# Designing a minibinder against a NUDIX domain

The binder covers a patch of its target, a NUDIX domain-containing protein from Pseudomonadota, where a helix lies beside strands and loops. The surface mixes nonpolar side chains with glutamates and arginines. All structures and binding effects here are computed; none has been measured.

Target sequence: MEQRYKATNQAYWSVITLTAKEGKVARDKTATEARNPTHAGGVVFRLRGGAAEYLLVEATNDPAQWVLPKGHVEEGEEPRETAVREVHEETGVWARIVHDLGTATWPVDGAVVTTRFYLMQAAGAGLRKEKDRRHDWLKLNEAIAKASHVETRELLQAAEQRRLRGVGPVTGASAA

Starting binder, 73 residues: MSELLKYLKSLNPKDEEDKFNPKMLANAIESGEYYIDLEDVRIFVKVFIKSANPEAKKELKGLLKFVEELIKQ

Backbone model:
């Protein structure tokens, strides 16, 4: 268990760090491929007492690792639709798209895996679901500490900064 | 949006108790808490249609068409 956790966690960091170090050239190729990502997911928040909490899920292949909800873009599906679907399938949460946060891309076994991430706001938990430990709602600092991967931490920080600039409708100062 | 709320409340897709419920979506919109707009509704409905049973799909496709018409306005 510890060995699987360490190996999985280490491989994740190595792939993301390599992509980050490749710089402008890699990002230019990734920007073209980012128009057709293979995966999509979300940085989902909710407000509790005016404070934001962020949604993390337990990784299926590494139970000690917590990740952002994400999955494959299916045939006939837009990436934003994938993000909404995957968040709901993994957690029971319905979340609206607030803002496009961009893509994370890295090589895996000779292929390029491109994941589009969206800032999303929970719009309700939907119907009651069974209790389990596959997801958790964490304040920003706790989410960053729990996820601890550079790219995930950067996405959480970017999400918080964008959230603070406004997530409602353009005229969102008044309730509908 | 009030027309959308009436439409949502009129729907009762059978056997969807643990997934998407149009009445719960209407309640979320009415709460004013979440800033749900027409594009959000379009995406939610489209996502739910993919896993809905055939009878619920028919109702939800009608709802999707209605929402798309509202967006054009």
């Amino acid at each position: 268990m510890e060995q699987r956790y360490k190996a999985t966690n280490q491989a994740y960091w190595s792939v993301i760090t390599l992509t980050a170090k490749e710089g402008k050239v890699a990002r230019d190729k990734t920007a073209t491929e980012a128009r057709n990502p293979t995966h999509a997911g979300g940085v989902v928040f909710r407000l509790r007492g005016g404070a934001a909490e962020y949604l993390l899920v337990e990784a299926t292949n590494d139970p000690a690792q917590w990740v952002l909800p994400k999955g494959h873009v299916e045939e006939g599906e837009e990436p934003r639709e994938t993000a909404v679907r995957e968040v709901h399938e993994e957690t029971g949460v319905w979340a609206r798209i607030v803002h496009d946060l961009g893509t994370a891309t890295w090589p895996v076994d000779g292929a390029v895996v491109t994941t589009r991430f969206y800032l999303m706001q929970a719009a309700g938990a939907g119907l009651r679901k069974e209790k389990d430990r596959r997801h958790d709602w964490l304040k920003l600092n706790e989410a960053i500490a729990k996820a601890s991967h550079v790219e995930t931490r950067e996405l959480l920080q970017a999400a918080e900064q964008r959230r603070l600039r406004g997530v409602g409708p353009v005229t969102g100062a008044s309730a509908a | 949006m009030s027309e959308l709320l009436k439409y949502l409340k009129s729907l009762n897709p059978k056997d969807e108790e643990d997934k998407f419920n149009p009445k719960m979506l209407a309640n979320a919109i009415e709460s004013g808490e979440y800033y749900i707009d027409l594009e959000d509704v379009r995406i939610f409905v489209k996502v739910f249609i993919k896993s809905a049973n055939p009878e619920a799909k028919k109702e939800l496709k009608g709802l999707l068409k209605f929402v798309e018409e509202l967006i054009k306005q």

Each design mutates the reference, meaning the best binder so far, and is compared with it. The starting binder is the first reference.

Design 1. What does p.Phe20Val/p.Met24Ile do? In the binder's second helix, Phe20 has no steady target contact, while Met24 rests against target Gly126 and Leu127. Prediction: Binding is about unchanged, and the reference stays. Val20 also lacks a steady partner, Ile24 only grazes target Trp94 and Gly126, and a backbone hydrogen bond to target Arg96 passes from binder Tyr34 to Tyr35. The methionine's contacts appear dispensable.

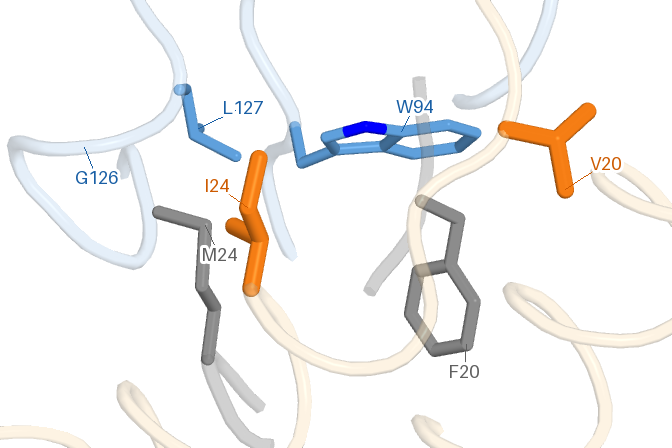
The p.Phe20Val/p.Met24Ile mutations, with old side chains gray, new ones orange, and target Trp94, Gly126 and Leu127 blue. Throughout, dashed lines are the polar contacts of just the one model drawn; a bond that most other predictions lack is treated as absent in the text.

Design 2. In the binder's third helix, Asp40 forms a salt bridge with target Arg96, and Lys50 pairs with target Glu74 and Glu77 near Arg85. How does p.Asp40Pro/p.Lys50Arg fare? Prediction: The pair is predicted to weaken binding greatly. Pro40 hardly reaches Arg96, and binder Tyr34 loses its hydrogen bond to that residue. Arg50 keeps the Glu77 bridge and bonds to the backbone of target Glu75. Proline, uncharged and restrictive to the backbone, is the likelier cause, though it is not tested alone.

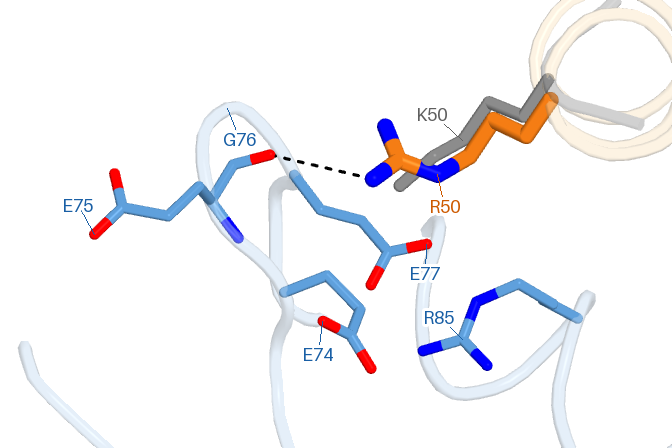
The p.Lys50Arg mutation with target Glu74, Glu75, Glu77 and Arg85.

Design 3. What follows from p.Ile36Tyr/p.Ile43Gln? Binder Ile36, in a loop, touches target Ala123, and Ile43, in the third helix, lies against target Arg80, Glu81 and Val84. Prediction: Much weaker binding is expected. The binder cannot be placed reliably, so its new contacts are unknown. Polar glutamine may suit Val84 and the neighboring hydrocarbon stems poorly, or tyrosine may crowd the loop.

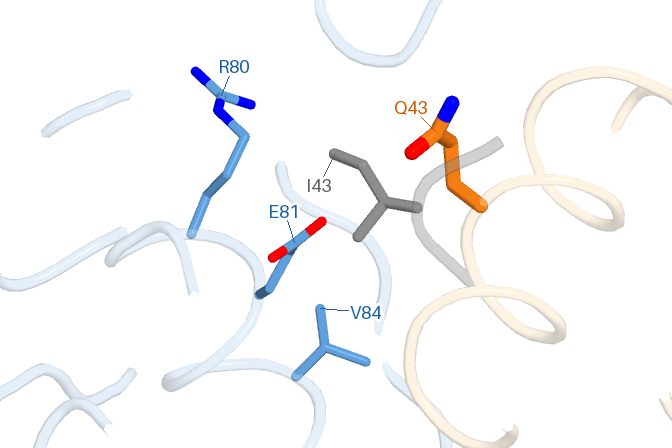
The p.Ile43Gln mutation with target Arg80, Glu81 and Val84.

Design 4. Glu16, in the binder's second helix, brushes target Leu127, while Asp40 lies against target Arg96 and pairs with its charge. What is the effect of p.Glu16Asp/p.Asp40Glu? Prediction: Although both charges are conserved, this is predicted to weaken binding sharply. The binder sits differently: Asp16 has no steady contact, and Glu40 keeps the salt bridge, loses the packing and hydrogen-bonds to target Thr19. Side-chain length may therefore matter at position 40.

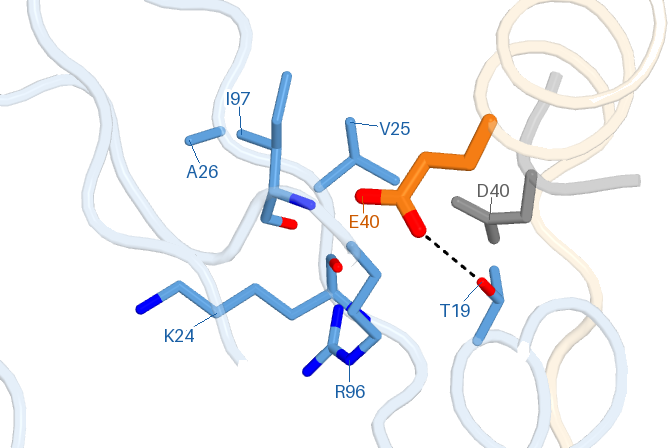
The p.Asp40Glu mutation with target Thr19 and Arg96, the old binder laid onto the new pose.

Design 5. How does p.Tyr35Leu/p.Lys50Ile compare? The binder's loop residue Tyr35 touches target Gly168 and Pro169, and Lys50 bridges to target Glu74 and Glu77. Prediction: Modelled binding stays about level, so the starting binder remains the reference. Leu35 meets target Val170, Ile50 lies against target Arg85, and binder Val47 loses contact with target Glu81. New packing and relief of repulsion from Arg85 may offset the lost salt bridges.

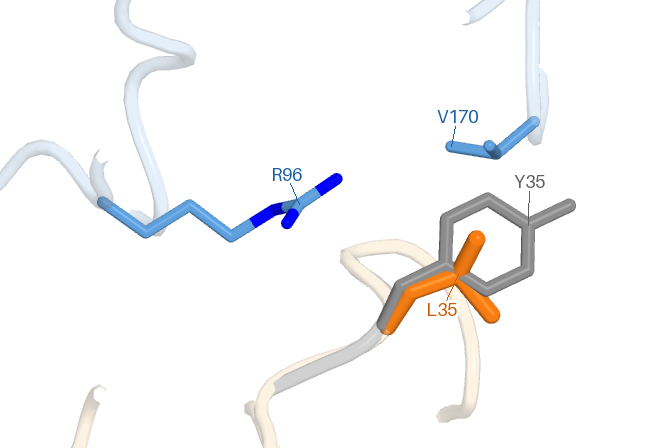
The p.Tyr35Leu mutation with target Arg96 and Val170, the old binder laid onto the new pose.

Design 6. Binder Met24 contacts target Gly126 and Leu127, and binder Tyr35 contacts target Gly168 and Pro169. What happens with p.Met24Phe/p.Tyr35Gly? Prediction: These mutations are predicted to strengthen binding, and this design becomes the reference. Phe24 settles against target Trp94, while Gly35 skims target Arg96. Binder Asp18 now touches target Leu127, and binder Arg42 pairs with target Glu78. Aromatic packing and a more flexible loop could each contribute.

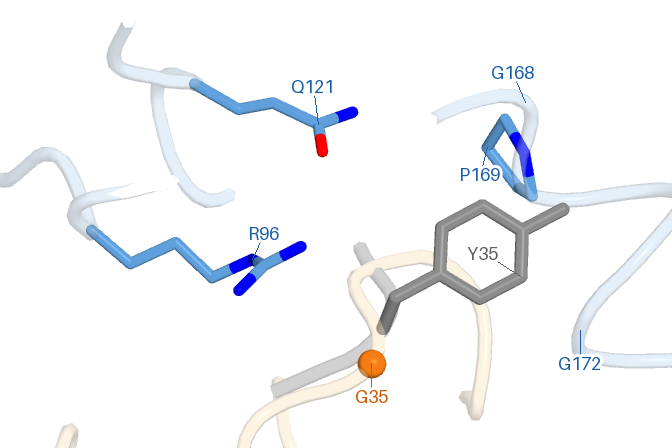
The p.Tyr35Gly mutation with target Arg96, Gly168 and Pro169.

Design 7. What does p.Lys19Phe/p.Tyr34Asp do? Lys19, in the binder's second helix, grazes target Trp94. Binder Tyr34, in the loop, covers target Gln121, Ala122 and Ala123 and makes a backbone hydrogen bond to Arg96. Prediction: Binding is predicted to weaken. Phe19 reaches target His88, but Asp34 retains only the backbone bond. The binder also loses its Asp18 contact and the salt bridges of Asp40 and Arg42. The tyrosine ring may help seat the loop in a way that small, charged aspartate cannot.

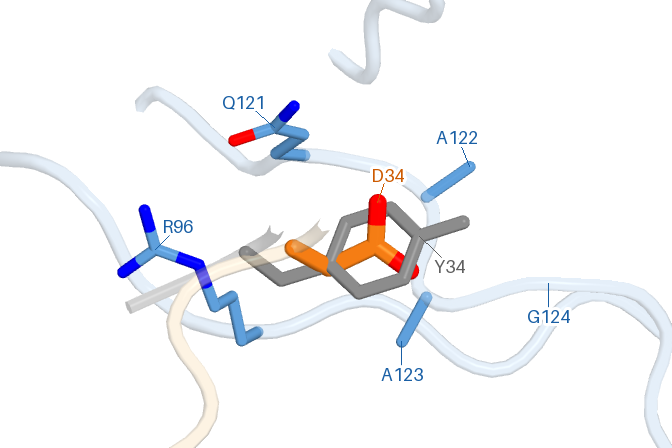
The p.Tyr34Asp mutation with target Arg96, Gln121, Ala122 and Ala123.

Design 8. In the reference, binder Ile36 lightly touches target Arg96, and Lys46, in the third helix, lies along target Glu81 in a salt bridge. What comes of p.Ile36Glu/p.Lys46Ser? Prediction: Computed binding weakens severely, and no dependable arrangement of the complex emerges. Serine cannot replace lysine's reach or charge, and glutamate may be unwelcome at a formerly nonpolar loop position. Either could be responsible.

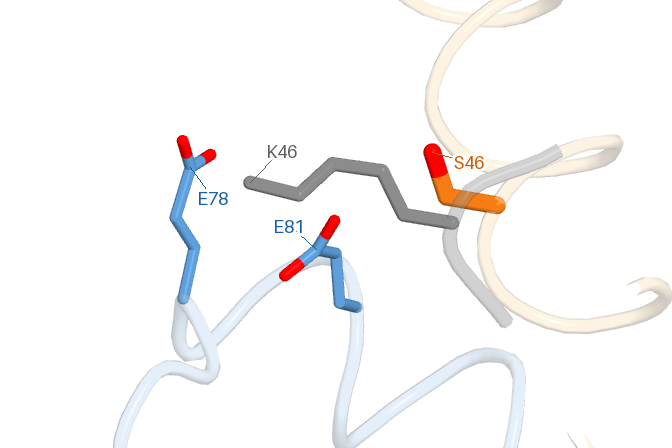
The p.Lys46Ser mutation with target Glu78 and Glu81.

Design 9. How does p.Asn27Tyr/p.Val41Ala fare? Neither Asn27, in the binder's second helix, nor Val41, in its third, touches the target consistently. Prediction: The pair is predicted to strengthen binding and is carried forward in the new reference. Tyr27 and Ala41 make no steady target contacts either, so contacts do not explain the gain. Alanine's preference for helices is one possible factor.

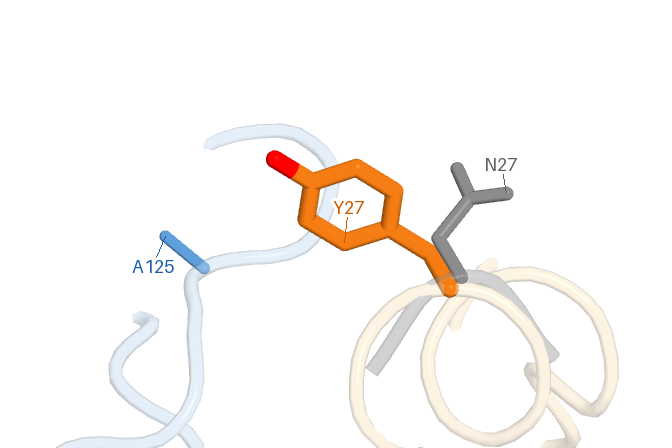
The p.Asn27Tyr mutation with target Ala125.

Design 10. Leu4 and Phe20, in the binder's first and second helices, have no lasting target partners. What is the effect of p.Leu4Val/p.Phe20Ala? Prediction: Binding is expected to strengthen, making this the reference. Neither new residue engages the target steadily, but binder Ile36 now rests on target Arg96, and binder Glu39 pairs with target Arg80, which also lies near the like charge of binder Arg42. The smaller side chains may act indirectly, by adjusting how the helices sit.

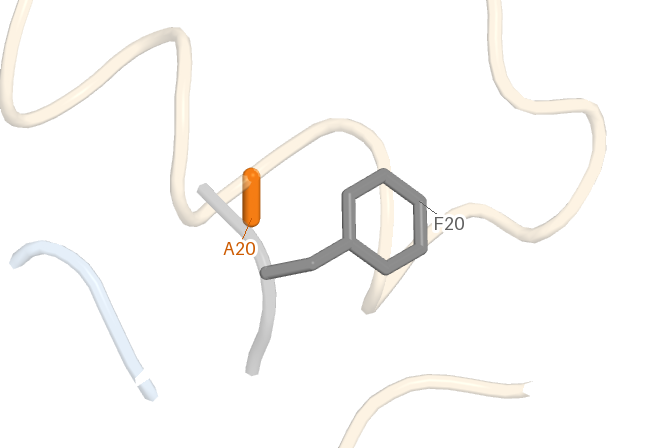
The p.Phe20Ala mutation, the old binder laid onto the new pose, with no target residue near enough to draw.

Design 11. What follows from p.Phe44Ile/p.Lys46Arg? Phe44, in the binder's third helix, sits against target Val84, Trp94, Ala95 and Arg96, and binder Lys46 pairs with target Glu81. Prediction: A large loss of binding is predicted. Arg46 preserves the Glu81 contacts and adds a hydrogen bond to the backbone of target Gly76, whereas Ile44 scarcely reaches Val84. The likeliest explanation is that isoleucine cannot fill the space left by the ring.

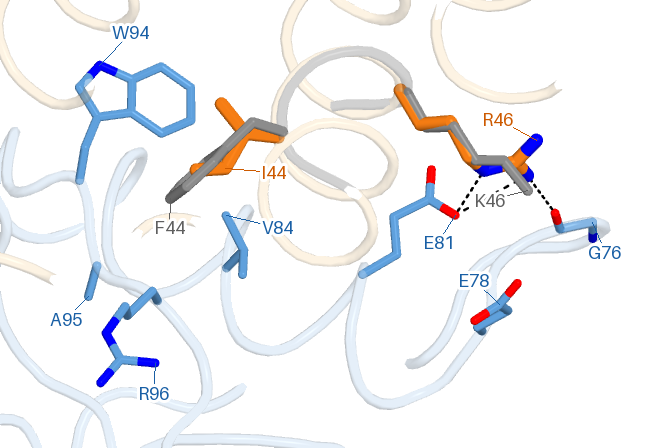
The p.Phe44Ile/p.Lys46Arg mutations with target Gly76, Glu81, Val84, Trp94 and Arg96.

Design 12. Binder Phe44 spans target Val84 and Trp94 through Arg96. One helical turn along, Val47 touches target Glu81, Val84, Arg85 and Trp94. What does p.Phe44Ile/p.Val47Trp do? Prediction: It is predicted to weaken binding greatly, leaving the binder's position uncertain. Isoleucine probably underfills its site again, and tryptophan may be too bulky for the space valine occupies.

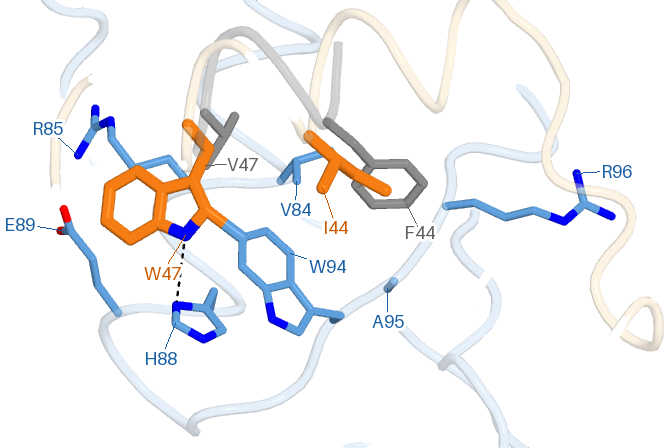
The p.Phe44Ile/p.Val47Trp mutations with target Val84, Arg85, His88 and Trp94.

Design 13. How does p.Ile36Asp/p.Ile43Trp compare? Binder Ile36 leans on target Arg96, and binder Ile43 on target Arg80, Glu81 and Val84. Prediction: Modelled binding is far weaker, with no trustworthy pose from which to read contacts. Aspartate might in principle attract Arg96, but it removes nonpolar surface, while tryptophan may crowd the target helix. The two effects cannot be separated.

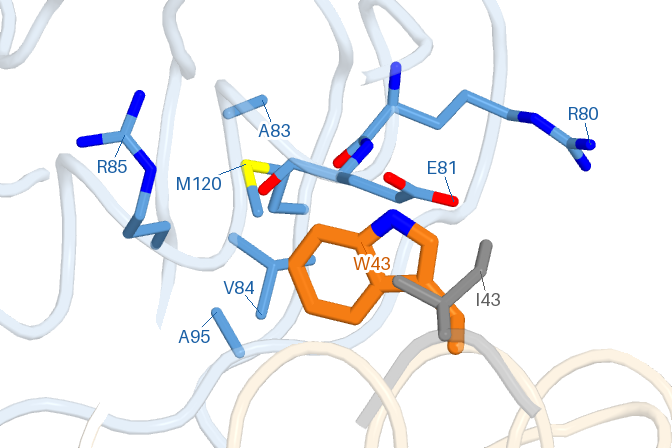
The p.Ile43Trp mutation with target Arg80, Glu81 and Val84, the variant laid onto the earlier design's pose.

Design 14. Binder Ile43 contacts target Arg80, Glu81 and Val84, and its neighbor Phe44 reaches from Val84 to the target strand carrying Trp94. What happens with p.Ile43Gln/p.Phe44Met? Prediction: Together they are predicted to weaken binding drastically, and the bound geometry is unresolved. A polar amide and a flexible methionine probably reproduce the original nonpolar surface poorly.

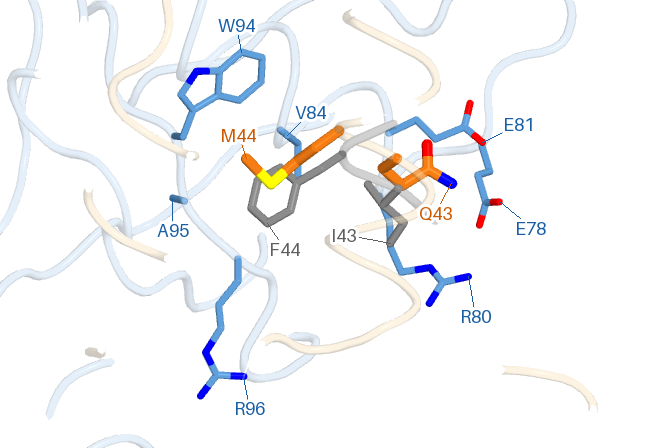
The p.Ile43Gln/p.Phe44Met mutations with target Arg80, Val84 and Trp94, the variant laid onto the earlier design's pose.

Design 15. What comes of p.Arg42Asp/p.Lys50Ser? In the binder's third helix, Arg42 pairs with target Glu78 near Arg80, and Lys50 pairs with target Glu74 while touching Arg85. Prediction: Expected binding weakens steeply, and the binder has no reliable placement. Since design 5 tolerates losing the charge of Lys50, suspicion falls on putting aspartate near Glu78. However, serine also offers less packing than lysine or isoleucine.

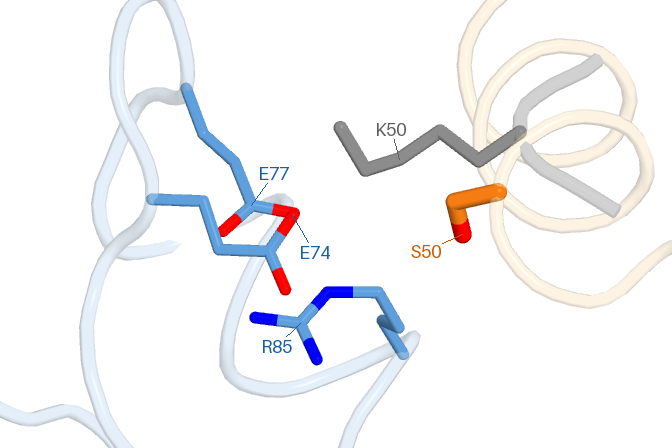
The p.Lys50Ser mutation with target Glu74, Glu77 and Arg85.

Design 16. The binder's loop residue Glu33 has no steady target contact, while Phe44 lies against target Val84, Trp94, Ala95 and Arg96. What does p.Glu33Lys/p.Phe44Tyr do? Prediction: The pair is predicted to weaken binding, so the reference stays. Lys33 finds no steady partner. Tyr44 hydrogen-bonds to the backbone of Ala95 and Arg96 and keeps the ring's packing except against Arg96. Target Glu81 gains a salt bridge with binder Arg42 but loses contact with binder Val47. Burying a hydroxyl may cost more than its bonds repay, though the charge reversal could also matter.

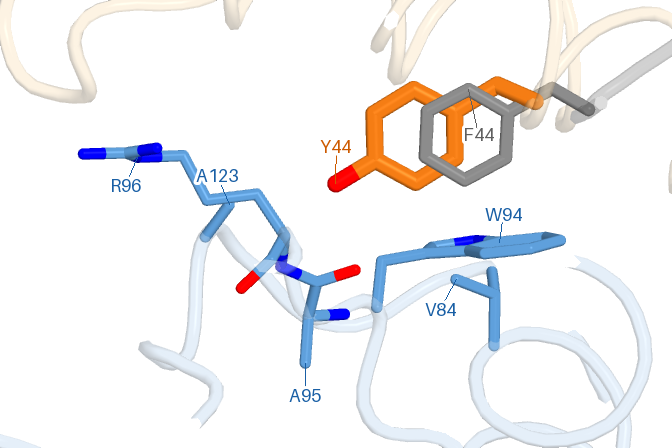
The p.Phe44Tyr mutation with target Val84, Trp94, Ala95 and Arg96.

The best binder overall is design 10, which carries p.Leu4Val/p.Phe20Ala/p.Met24Phe/p.Asn27Tyr/p.Tyr35Gly/p.Val41Ala. It is predicted to bind far more strongly than the starting binder, and its interface is modelled with confidence.

Final binder: MSEVLKYLKSLNPKDEEDKANPKFLAYAIESGEYGIDLEDARIFVKVFIKSANPEAKKELKGLLKFVEELIKQ

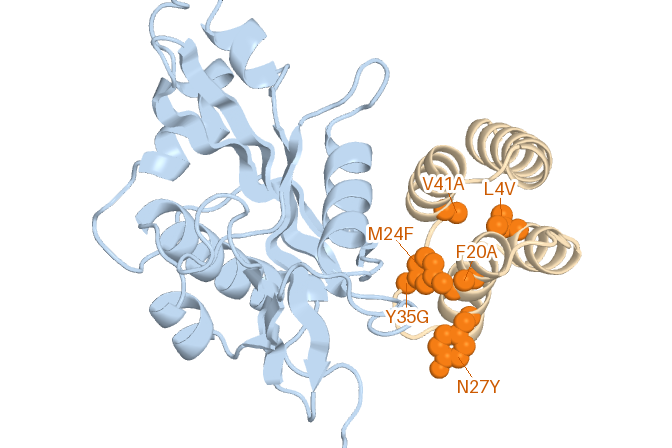
The whole final complex, with the target pale blue, the binder pale orange and side chains that differ from the start as orange spheres.

What does this target want from a binder? Because the mutations come in pairs, preferences at single positions remain inferences. The predictions favor a closely fitted nonpolar face on the binder's third helix: branched Ile43 and Val47 against the target helix around Val84, and Phe44 reaching across to the target strand. Binder Phe24 and Phe48 add aromatic packing on target Trp94. In the binder's loop, they favor aromatic Tyr34 against target Gln121 and Ala123, and nonpolar Ile36 against target Arg96, with room for glycine between them.

Around this center, the predictions favor complementary charges: binder Glu39 with target Arg80, short Asp40 with target Arg96, Arg42 with target Glu78, and Lys46 with target Glu81. Binder position 50 appears to accept lysine or isoleucine, and smaller residues outside the interface, at 4, 20 and 41, accompany predicted gains. Binder changes to avoid, on this evidence, are replacing Phe44, putting polar or bulky residues at 36 or 43, enlarging Val47 to tryptophan, exchanging Asp40 for proline or glutamate, shortening Lys46 to serine, and placing aspartate at 34 or 42.